Interviewer: The target is Type II secretion system protein I from Serratia marcescens: MRSLSAIEAKTVALWVADNQLTLLQLDPRPPTLAWHSGTTVMAGETWHWRYRGRETSDAGMRAIAIEVRRDPQDRNALVEMLTYRALP

The starting antibody Fv, numbered sequentially along each chain, is: VH: QVQLQQSGGGLVQPGGSMKIFCAASGFTFSDYIMDWVRQSPEKGLEWVAEIQTARQGGETYYAESVKGRFTITRDDSKSRMSLQMNSLRAEDTGIYYCSGDKDGLSYWGQGTTVTVSS VL: DIQLTQTPLSLPVSLGDQASISCRSSQSVEFSPGDNELHWYLQKPGQSPKLLIYKASNRASGVPDRFSGSGSGTDFTLKISSVEAEDLGVYFCSQSKKRLTFGGGTKLEIK

This is the structural model for those sequences.
């Protein structure tokens, strides 16, 4: 296994986050407000993600926040993304 | 002018409880991960507890030596953080610092002495 | 956890000397290129630690040019080009890549 450069790593982490957000938009159940964690193998490495729902000022909308880390114990996420979905 | 002003502390008997406080001014407190770090002659600087930003879900983490006994909380509307310390032991004696971090830039309070002795 | 080992433990100097302090981590503290989460502090007697260098090589506000930091990954150095009396005290490295840990300190003192 070869180490990714930091630029390459941020790009792959963005892909991991985008894929997870796409899956979450397709899930009929909106995410809860608690963190949910998992992993994805991509580009020969294991990426650690977590997501949660966040309340918005619009009761019909929920925000989805996702963080991606190369090491799950890192203080900072390499990538953070936010999107929105309608509540049923 | 950036400042972390600490209060509380003092002498407490083993098994006792104490709460210490940290008040921030001069920066956007809600953007900072906040920590308590203690210092003693025997162990030097030792991380105690962390509380993440509300954006990160306000997650808390504790050193194994204090887990279950200490509780870190923050109130972003008042720019304050506190540490509730229960079941105190002699080894908890030290100078307690609050510290805020954003992108490697850190600010530290002046320190609060906690002495656990009978 | 990431352990930090500082050397030397004590560094006696004359005013005007160069001083060099080493910090070695048990794991890489590199988060991204140019972002090594390794920081340097000075603690003077009776005071709290004060940030000197953040992310290996960046001087904090108000820190004189005689202080410089270098290194990456696991090996880091703090240098003082010409020691002044106000520089005396205990120097600590710390890392914020993961759970905060600190070096054991290096006491800079007059010979």
């Amino acid at each position: 296994m070869r180490s990714l450069s930091a630029i390459e790593a941020k790009t792959v982490a963005l892909w991991v986050a985008d894929n997870q957000l796409t899956l979450l938009q397709l899930d009929p159940r909106p995410p809860t407000l608690a963190w949910h964690s998992g992993t994805t193998v991509m580009a020969g490495e294991t990426w650690h993600w977590r997501y949660r729902g966040r309340e918005t000022s619009d009761a019909g909308m929920r925000a989805i926040a996702i963080e991606v880390r190369r090491d799950p114990q890192d203080r900072n996420a390499l990538v953070e993304m936010l999107t929105y979905r309608a509540l049923p | 002018q950036v400042q972390l002003q600490q209060s509380g502390g003092g002498l407490v008997q083993p098994g006792g409880s104490m709460k210490i406080f940290c008040a921030a001014s001069g920066f956007t407190f809600s953007d900072y991960i906040m920590d308590w770090v203690r210092q003693s002659p025997e162990k030097g600087l030792e991380w105690v507890a962390e509380i993440q930003t509300a954006r990160q879900g306000g997650e808390t983490y504790y050193a194994e030596s204090v887990k279950g006994r200490f509780t870190i909380t923050r109130d972003d509307s008042k720019s304050r953080m506190s540490l509730q310390m229960n079941s105190l032991r002699a080894e908890d004696t030290g100078i307690y610092y609050c510290s805020g971090d954003k992108d490697g830039l850190s600010y530290w309070g002046q320190g609060t002495t906690v002495t656990v002795s009978s | 956890d990431i352990q930090l080992t500082q050397t030397p433990l004590s560094l006696p100097v004359s005013l005007g000397d160069q001083a060099s302090i080493s910090c070695r981590s048990s794991q890489s503290v590199e988060f991204s290129p140019g972002d090594n989460e390794l920081h340097w502090y000075l603690q003077k007697p009776g005071q709290s630690p004060k940030l000197l260098i953040y992310k290996a090589s960046n001087r904090a506000s108000g820190v004189p040019d005689r202080f410089s930091g270098s290194g990456s990954g696991t090996d880091f150095t703090l240098k003082i080009s010409s020691v002044e009396a106000e520089d005396l005290g205990v120097y600590f490295c710390s890392q914020s890549k993961k759970r905060l840990t600190f070096g054991g300190g290096t006491k800079l003192e007059i010979k």

Designer: All structures and outcomes here come from prediction rather than measurement, so real binding may differ.

Interviewer: The first variant changes heavy Glu50 to Asp, heavy Glu59 to Pro, light Ser96 to Asp and light Lys97 to Glu. What do the original residues touch?

Designer: On the target, they respectively pair with Arg75, lie against Trp35, lie against Arg75 and pair with Asp74. The combination is predicted to be very harmful. No reliable complex emerges; reversing a charge beside target Asp74 may contribute.

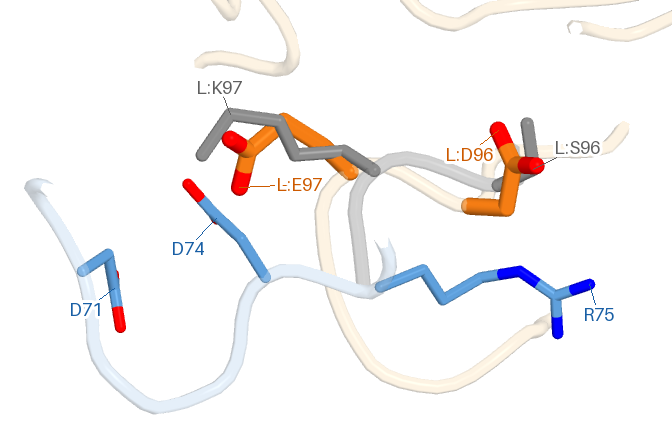
Light Lys97 to Glu and Ser96 to Asp, overlaid on the earlier pose near target Asp71, Asp74 and Arg75, with old side chains gray, new ones orange and target residues blue. Here and below, any dashes link polar atoms that lie close in one sampled model; some don't hold up in repeat predictions, and the text doesn't count them.

Interviewer: What about heavy Gly57 to Ile with light Lys97 to Asn?

Designer: Gly57, in CDR-H2, grazes target Trp35 and Arg52, while Lys97, in CDR-L3, forms a salt bridge with target Asp74. Considerable harm is predicted. Ile57 meets target Arg52, but heavy Ala54 and Gln56 lose their hydrogen bonds to the target, so its bulk may disturb the loop. Light Lys98 takes over the salt bridge.

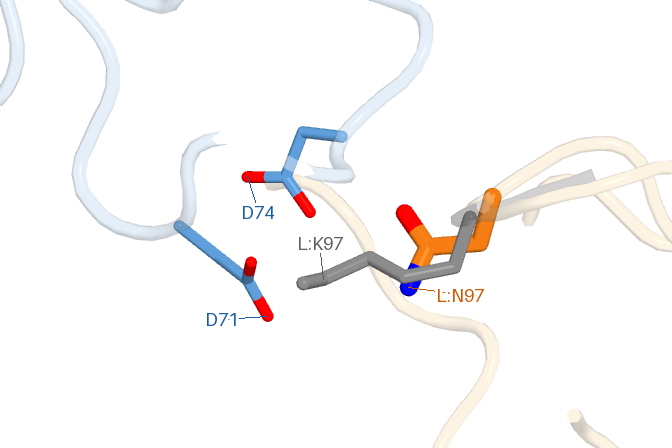
Light Lys97 to Asn, with target Asp71 and Asp74.

Interviewer: And heavy Ile33 to Thr with heavy Asp101 to Ser?

Designer: Ile33 brushes target Arg75, and Asp101 pairs with its charge. This is predicted to be harmless, though no improvement. Both replacements only skim the arginine; heavy Asp35 and Glu50 probably supply enough negative charge.

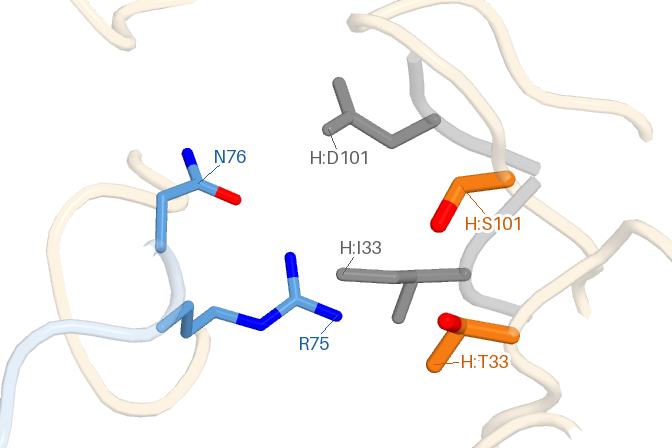
Heavy Asp101 to Ser and Ile33 to Thr, with target Arg75 and Asn76.

Interviewer: Take heavy Arg55 to His, Gln56 to Lys and Gly57 to Ala, plus light Glu37 to Arg.

Designer: Arg55 pairs with target Glu80, Gln56 has a backbone hydrogen bond to target Trp35, Gly57 makes glancing contact and Glu37 has no steady partner. The set is predicted to be helpful and becomes the best design so far.

Lys56 bridges target Glu67 and Glu80 and lies against Trp35, despite the like charge of nearby Arg69. His55 keeps a backbone hydrogen bond to target Arg52, which Ala57 now rests on. Light Arg37 hydrogen-bonds to target Asn76, and heavy Glu59 gains a salt bridge to target Arg50. Better charge matching is a plausible reason, but no single substitution can take the credit.

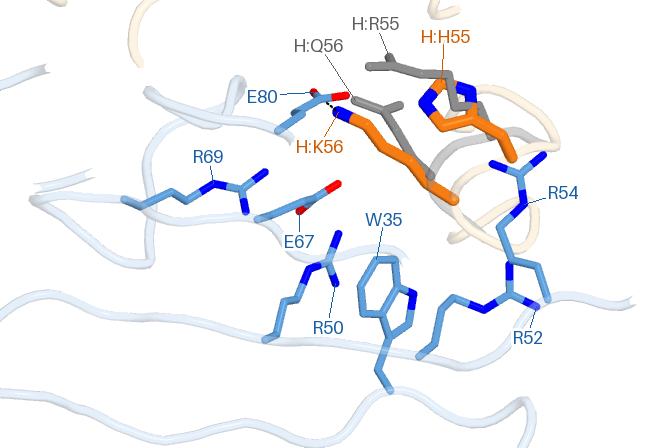
Heavy Gln56 to Lys and Arg55 to His, with target Trp35, Arg52, Glu67, Arg69 and Glu80.

Interviewer: How about heavy Glu59 to Leu, with light Phe31 to Ile, Pro33 to Gln and Ser96 to Asn?

Designer: Glu59 engages target Trp35 and Arg50, Phe31 covers target Asn76, Ala77 and Leu78, Pro33 rests on target Ala6, and Ser96 skims target Arg75. The prediction is severely harmful, with no dependable pose. Losing a salt bridge while reshaping CDR-L1 may be too much.

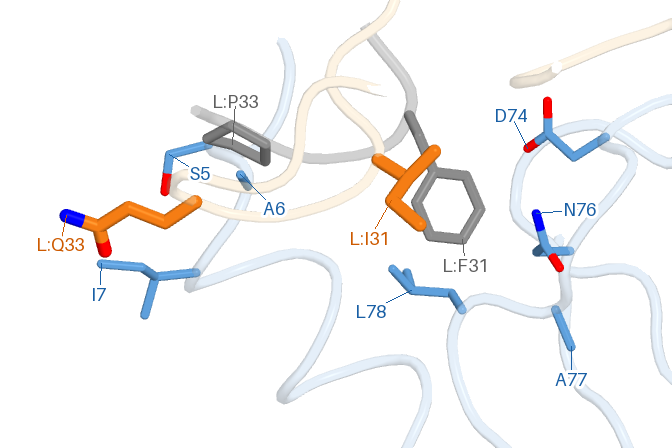
Light Phe31 to Ile and Pro33 to Gln, with target Ala6, Asn76, Ala77 and Leu78.

Interviewer: Suppose light Arg37 goes to Asn and light Lys98 to Gln.

Designer: Arg37 hydrogen-bonds to target Asn76, and Lys98 pairs with target Asp71. The swap is predicted to be harmless, and is not kept. Asn37 makes little contact, but Gln98 hydrogen-bonds to target Asp71 and Asp74, so a neutral donor seems adequate there.

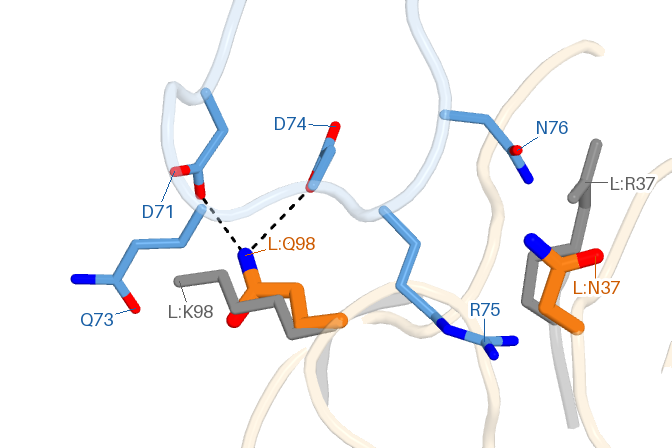
Light Lys98 to Gln and Arg37 to Asn, with target Asp71, Asp74 and Asn76.

Interviewer: What happens with heavy Glu50 to Pro, Lys56 to Arg and Asp101 to Gly, plus light Arg37 to Glu?

Designer: Glu50 and Asp101 both hold target Arg75, Lys56 bridges target Glu67 and Glu80, and Arg37 reaches target Asn76. These changes are predicted to be highly harmful. The complex is too uncertain to read, but removing two of the arginine's three acidic partners is a likely cause.

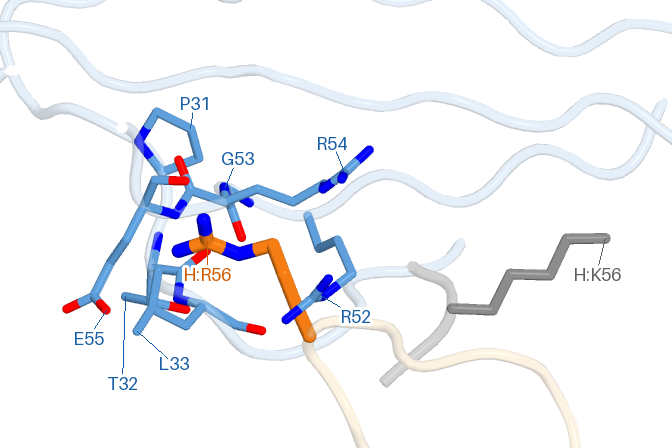
Heavy Lys56 to Arg, overlaid on the earlier pose, with target Arg52, Gly53, Arg54 and Glu55.

Interviewer: And heavy Ser106 to Phe with light Val29 to Leu?

Designer: Neither original residue has a steady target contact. The pair is predicted to be helpful, giving a new best design so far. Phe106, in CDR-H3, just reaches target Arg75, while Leu29 still has no partner. Contacts explain little here; the larger side chains may support their loops.

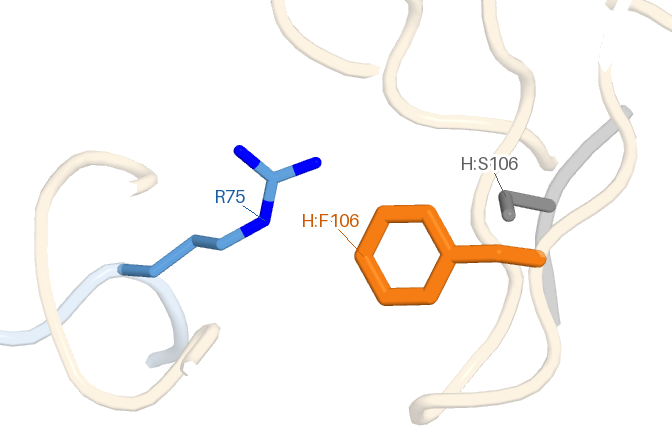
Heavy Ser106 to Phe, with target Arg75.

Interviewer: Consider heavy Glu50 to Asp, with light Phe31 to Asn, Arg37 to Lys and Leu100 to Phe.

Designer: Glu50 and Leu100 flank target Arg75, Phe31 covers target Asn76 through Leu78, and Arg37 bonds to target Asn76. This variant is predicted to be very harmful. Asp50 and Phe100 keep their contacts with the arginine, but Asn31 and Lys37 scarcely reach the target. Weaker CDR-L1 contact may contribute, as may the shorter acid.

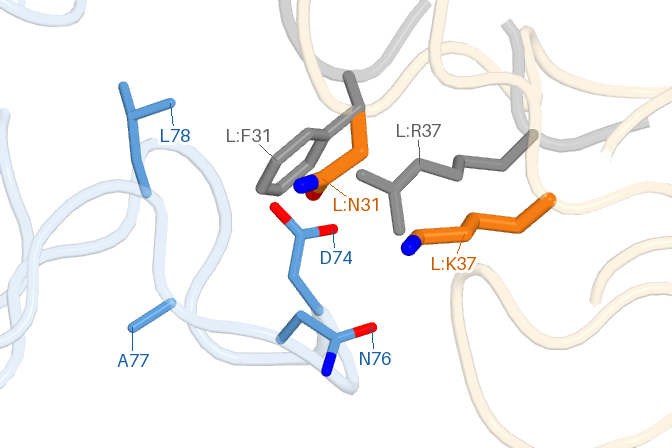
Light Phe31 to Asn and Arg37 to Lys, with target Asp74, Asn76, Ala77 and Leu78.

Interviewer: What of heavy Gln52 to Lys, Ala57 to Gly and Lys102 to Asp, with light Phe31 to Leu?

Designer: Gln52 grazes target Arg75, Ala57 rests on target Arg52, Lys102 has no steady partner, and Phe31 covers target Asn76 through Leu78. The result is predicted to be harmless, and nothing carries forward. Lys52 hydrogen-bonds to the backbone of target Arg75 but approaches the positive Arg69, while Gly57 and Leu31 make lighter contact. Gains and losses may cancel.

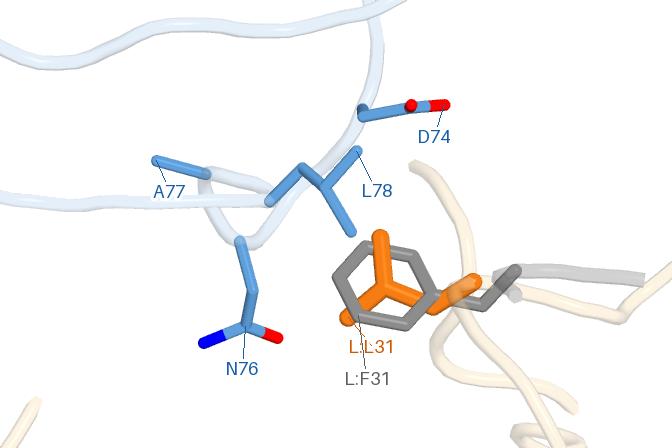
Light Phe31 to Leu, with target Asp74, Asn76, Ala77 and Leu78.

Interviewer: How do heavy Ala57 to Met and Glu59 to Val fare?

Designer: Ala57 sits against target Arg52, and Glu59 pairs with target Arg50. Together the substitutions are predicted to be harmful. Met57 makes less contact despite its size, and Val59 lies against target Trp35 without the salt bridge. Greasy side chains seem poorly matched to these arginines.

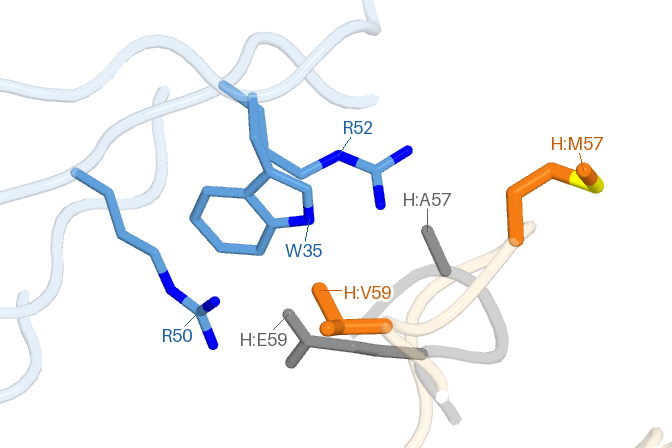
Heavy Ala57 to Met and Glu59 to Val, with target Trp35, Arg50 and Arg52.

Interviewer: And heavy Asp35 to Asn with Asp101 to Pro?

Designer: Each aspartate forms a salt bridge with target Arg75. Replacing both is predicted to be severely harmful, leaving no trustworthy pose. Since Ser is tolerated at heavy 101, the trouble may be losing Asp35, losing two charges together, or proline distorting CDR-H3.

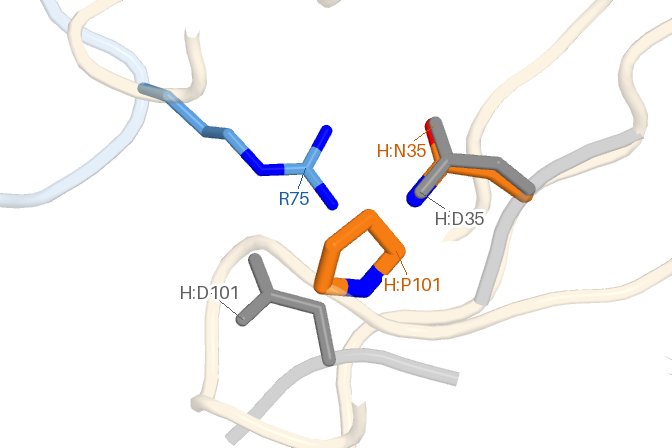
Heavy Asp35 to Asn and Asp101 to Pro, overlaid on the earlier pose beside target Arg75.

Interviewer: What about heavy Ile33 to Val with Phe106 to Leu?

Designer: Ile33 now presses against target Arg75, and Phe106 touches it lightly. A harmful effect is predicted. Val33 only brushes the arginine and Leu106 loses it. Given that the similarly small Thr is tolerated at heavy 33, the missing ring is the likelier cause.

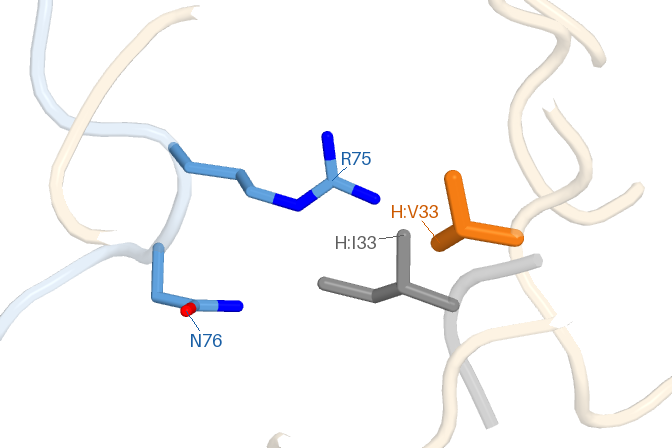
Heavy Ile33 to Val, with target Arg75 and Asn76.

Interviewer: Take light Phe31 to Glu with Lys97 to Ser.

Designer: Phe31 covers target Asn76 through Leu78, and Lys97 pairs with target Asp74. This is predicted to be harmful. Glu31 hydrogen-bonds to target Asn76, but the packing goes, as does light Arg37's bond to that residue. Light Lys98 picks up target Asp74, so the charge beside nonpolar Ala77 and Leu78 may matter more.

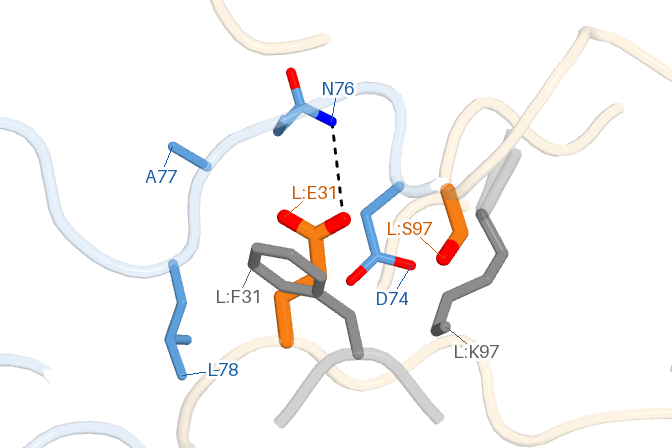
Light Lys97 to Ser and Phe31 to Glu, with target Asp74, Asn76, Ala77 and Leu78.

Interviewer: Suppose heavy Lys56 goes to Gly, Glu59 to Ser and Phe106 to Tyr, and light Ser96 to Leu.

Designer: Lys56 bridges target Glu67 and Glu80, Glu59 pairs with target Arg50, and the other two skim target Arg75. The prediction comes out harmful. Ser59 hydrogen-bonds to target Trp35 and Arg50, and Leu96 meets target Arg75, though light Leu100 and heavy Tyr106 lose it. The new contacts probably cannot repay the lost salt bridges.

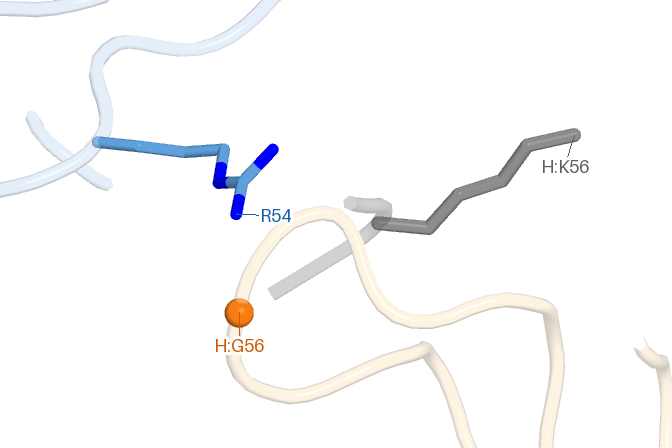
Heavy Lys56 to Gly, with the old binder overlaid on the new pose near target Arg54.

Interviewer: And heavy Ile33 to Thr with light Phe31 to Leu?

Designer: Ile33 lies against target Arg75, and Phe31 against target Asn76 through Leu78. This pairing is predicted to be helpful and becomes the best design so far. Both new residues touch the target only lightly, but heavy Phe106 now settles against target Arg75, perhaps using room freed by Thr33. Each substitution also appears in an earlier variant with no net effect, so context seems to matter.

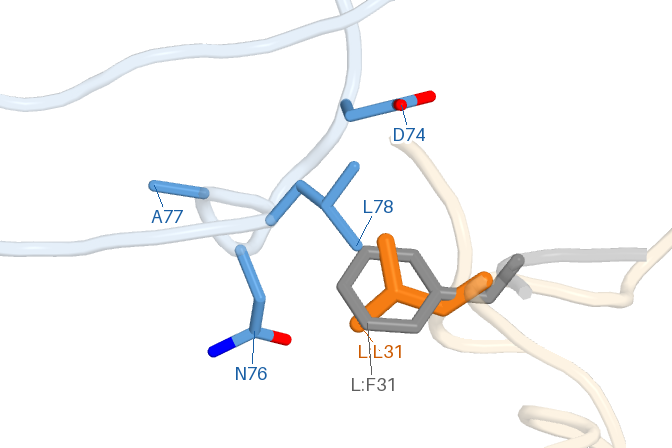
Light Phe31 to Leu, with target Asp74, Asn76, Ala77 and Leu78.

Interviewer: How about heavy His55 to Tyr with light Lys97 to Met?

Designer: His55 hydrogen-bonds to target Arg52 and Arg54, and Lys97 pairs with target Asp74. The change is predicted to be harmless, and is not adopted. Tyr55 keeps the backbone bond to target Arg52 and lies against Arg54. Met97 keeps a backbone bond to target Arg75, while light Lys98 takes on target Asp74, probably compensating for the lost charge.

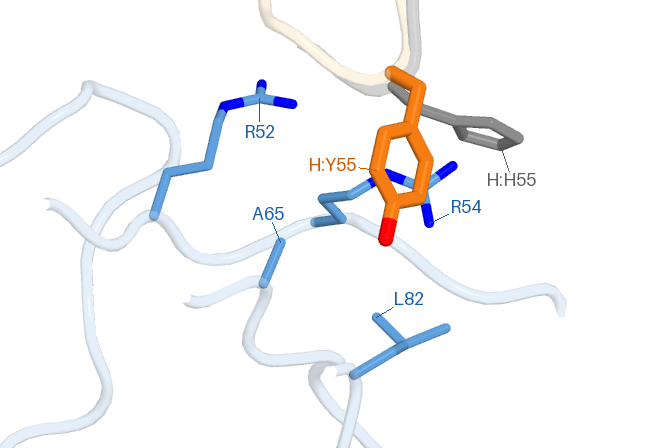
Heavy His55 to Tyr, with target Arg52, Arg54, Ala65 and Leu82.

Interviewer: What about heavy Ala57 to Ile and Phe106 to Thr, with light Pro33 to Asp and Lys98 to Arg?

Designer: On the target, the originals contact Arg52, Arg75, Ala6 and Asp71, respectively. Great harm is predicted, and no credible complex forms. Bulk at heavy 57 and loss of Phe106 both echo earlier setbacks, though the causes cannot be separated.

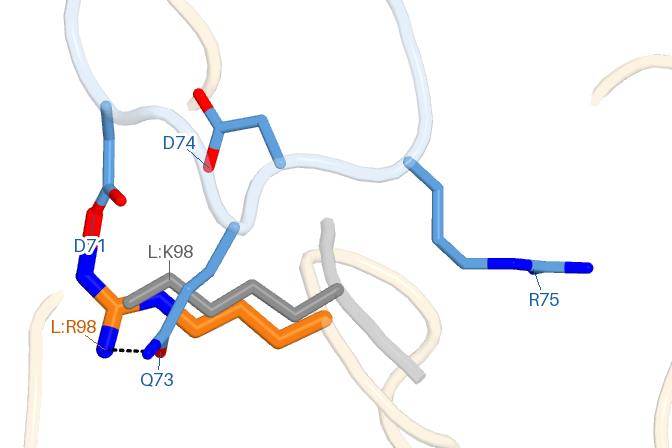
Light Lys98 to Arg, with target Asp71, Gln73, Asp74 and Arg75.

Interviewer: Which design is best overall?

Designer: It carries heavy Thr33, His55, Lys56, Ala57 and Phe106 with light Leu29, Leu31 and Arg37, and is predicted to be far better than the start: VH: QVQLQQSGGGLVQPGGSMKIFCAASGFTFSDYTMDWVRQSPEKGLEWVAEIQTAHKAGETYYAESVKGRFTITRDDSKSRMSLQMNSLRAEDTGIYYCSGDKDGLFYWGQGTTVTVSS VL: DIQLTQTPLSLPVSLGDQASISCRSSQSLELSPGDNRLHWYLQKPGQSPKLLIYKASNRASGVPDRFSGSGSGTDFTLKISSVEAEDLGVYFCSQSKKRLTFGGGTKLEIK

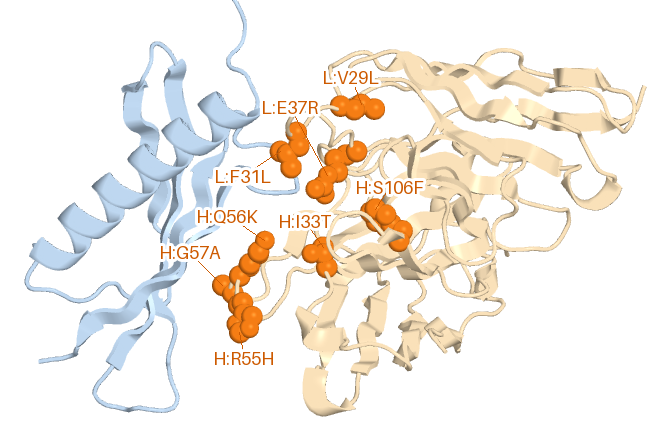
The final complex, with the target pale blue, the binder pale orange and side chains that differ from the start as orange spheres.

Interviewer: What does this target want from a binder?

Designer: The predictions favor surrounding target Arg75 with acids, heavy Asp35 and Glu50 plus the more dispensable Asp101, and with heavy Phe106 alongside. Against the target's strands, they favor a ring at heavy 55 for Arg54, lysine at heavy 56 for Glu67 and Glu80, a small residue at heavy 57 beside Arg52, and glutamate at heavy 59 for Arg50.

On the light chain, they favor at least one lysine at 97 or 98 for target Asp71 and Asp74, Leu or Phe at 31, and Pro33 against target Ala6.

They disfavor stripping acids from around target Arg75, replacing heavy Glu50, Glu59 or Phe106, enlarging heavy 57 beyond Ala, and making light 31 polar. Because the substitutions always come in groups, these single-position preferences remain inferences.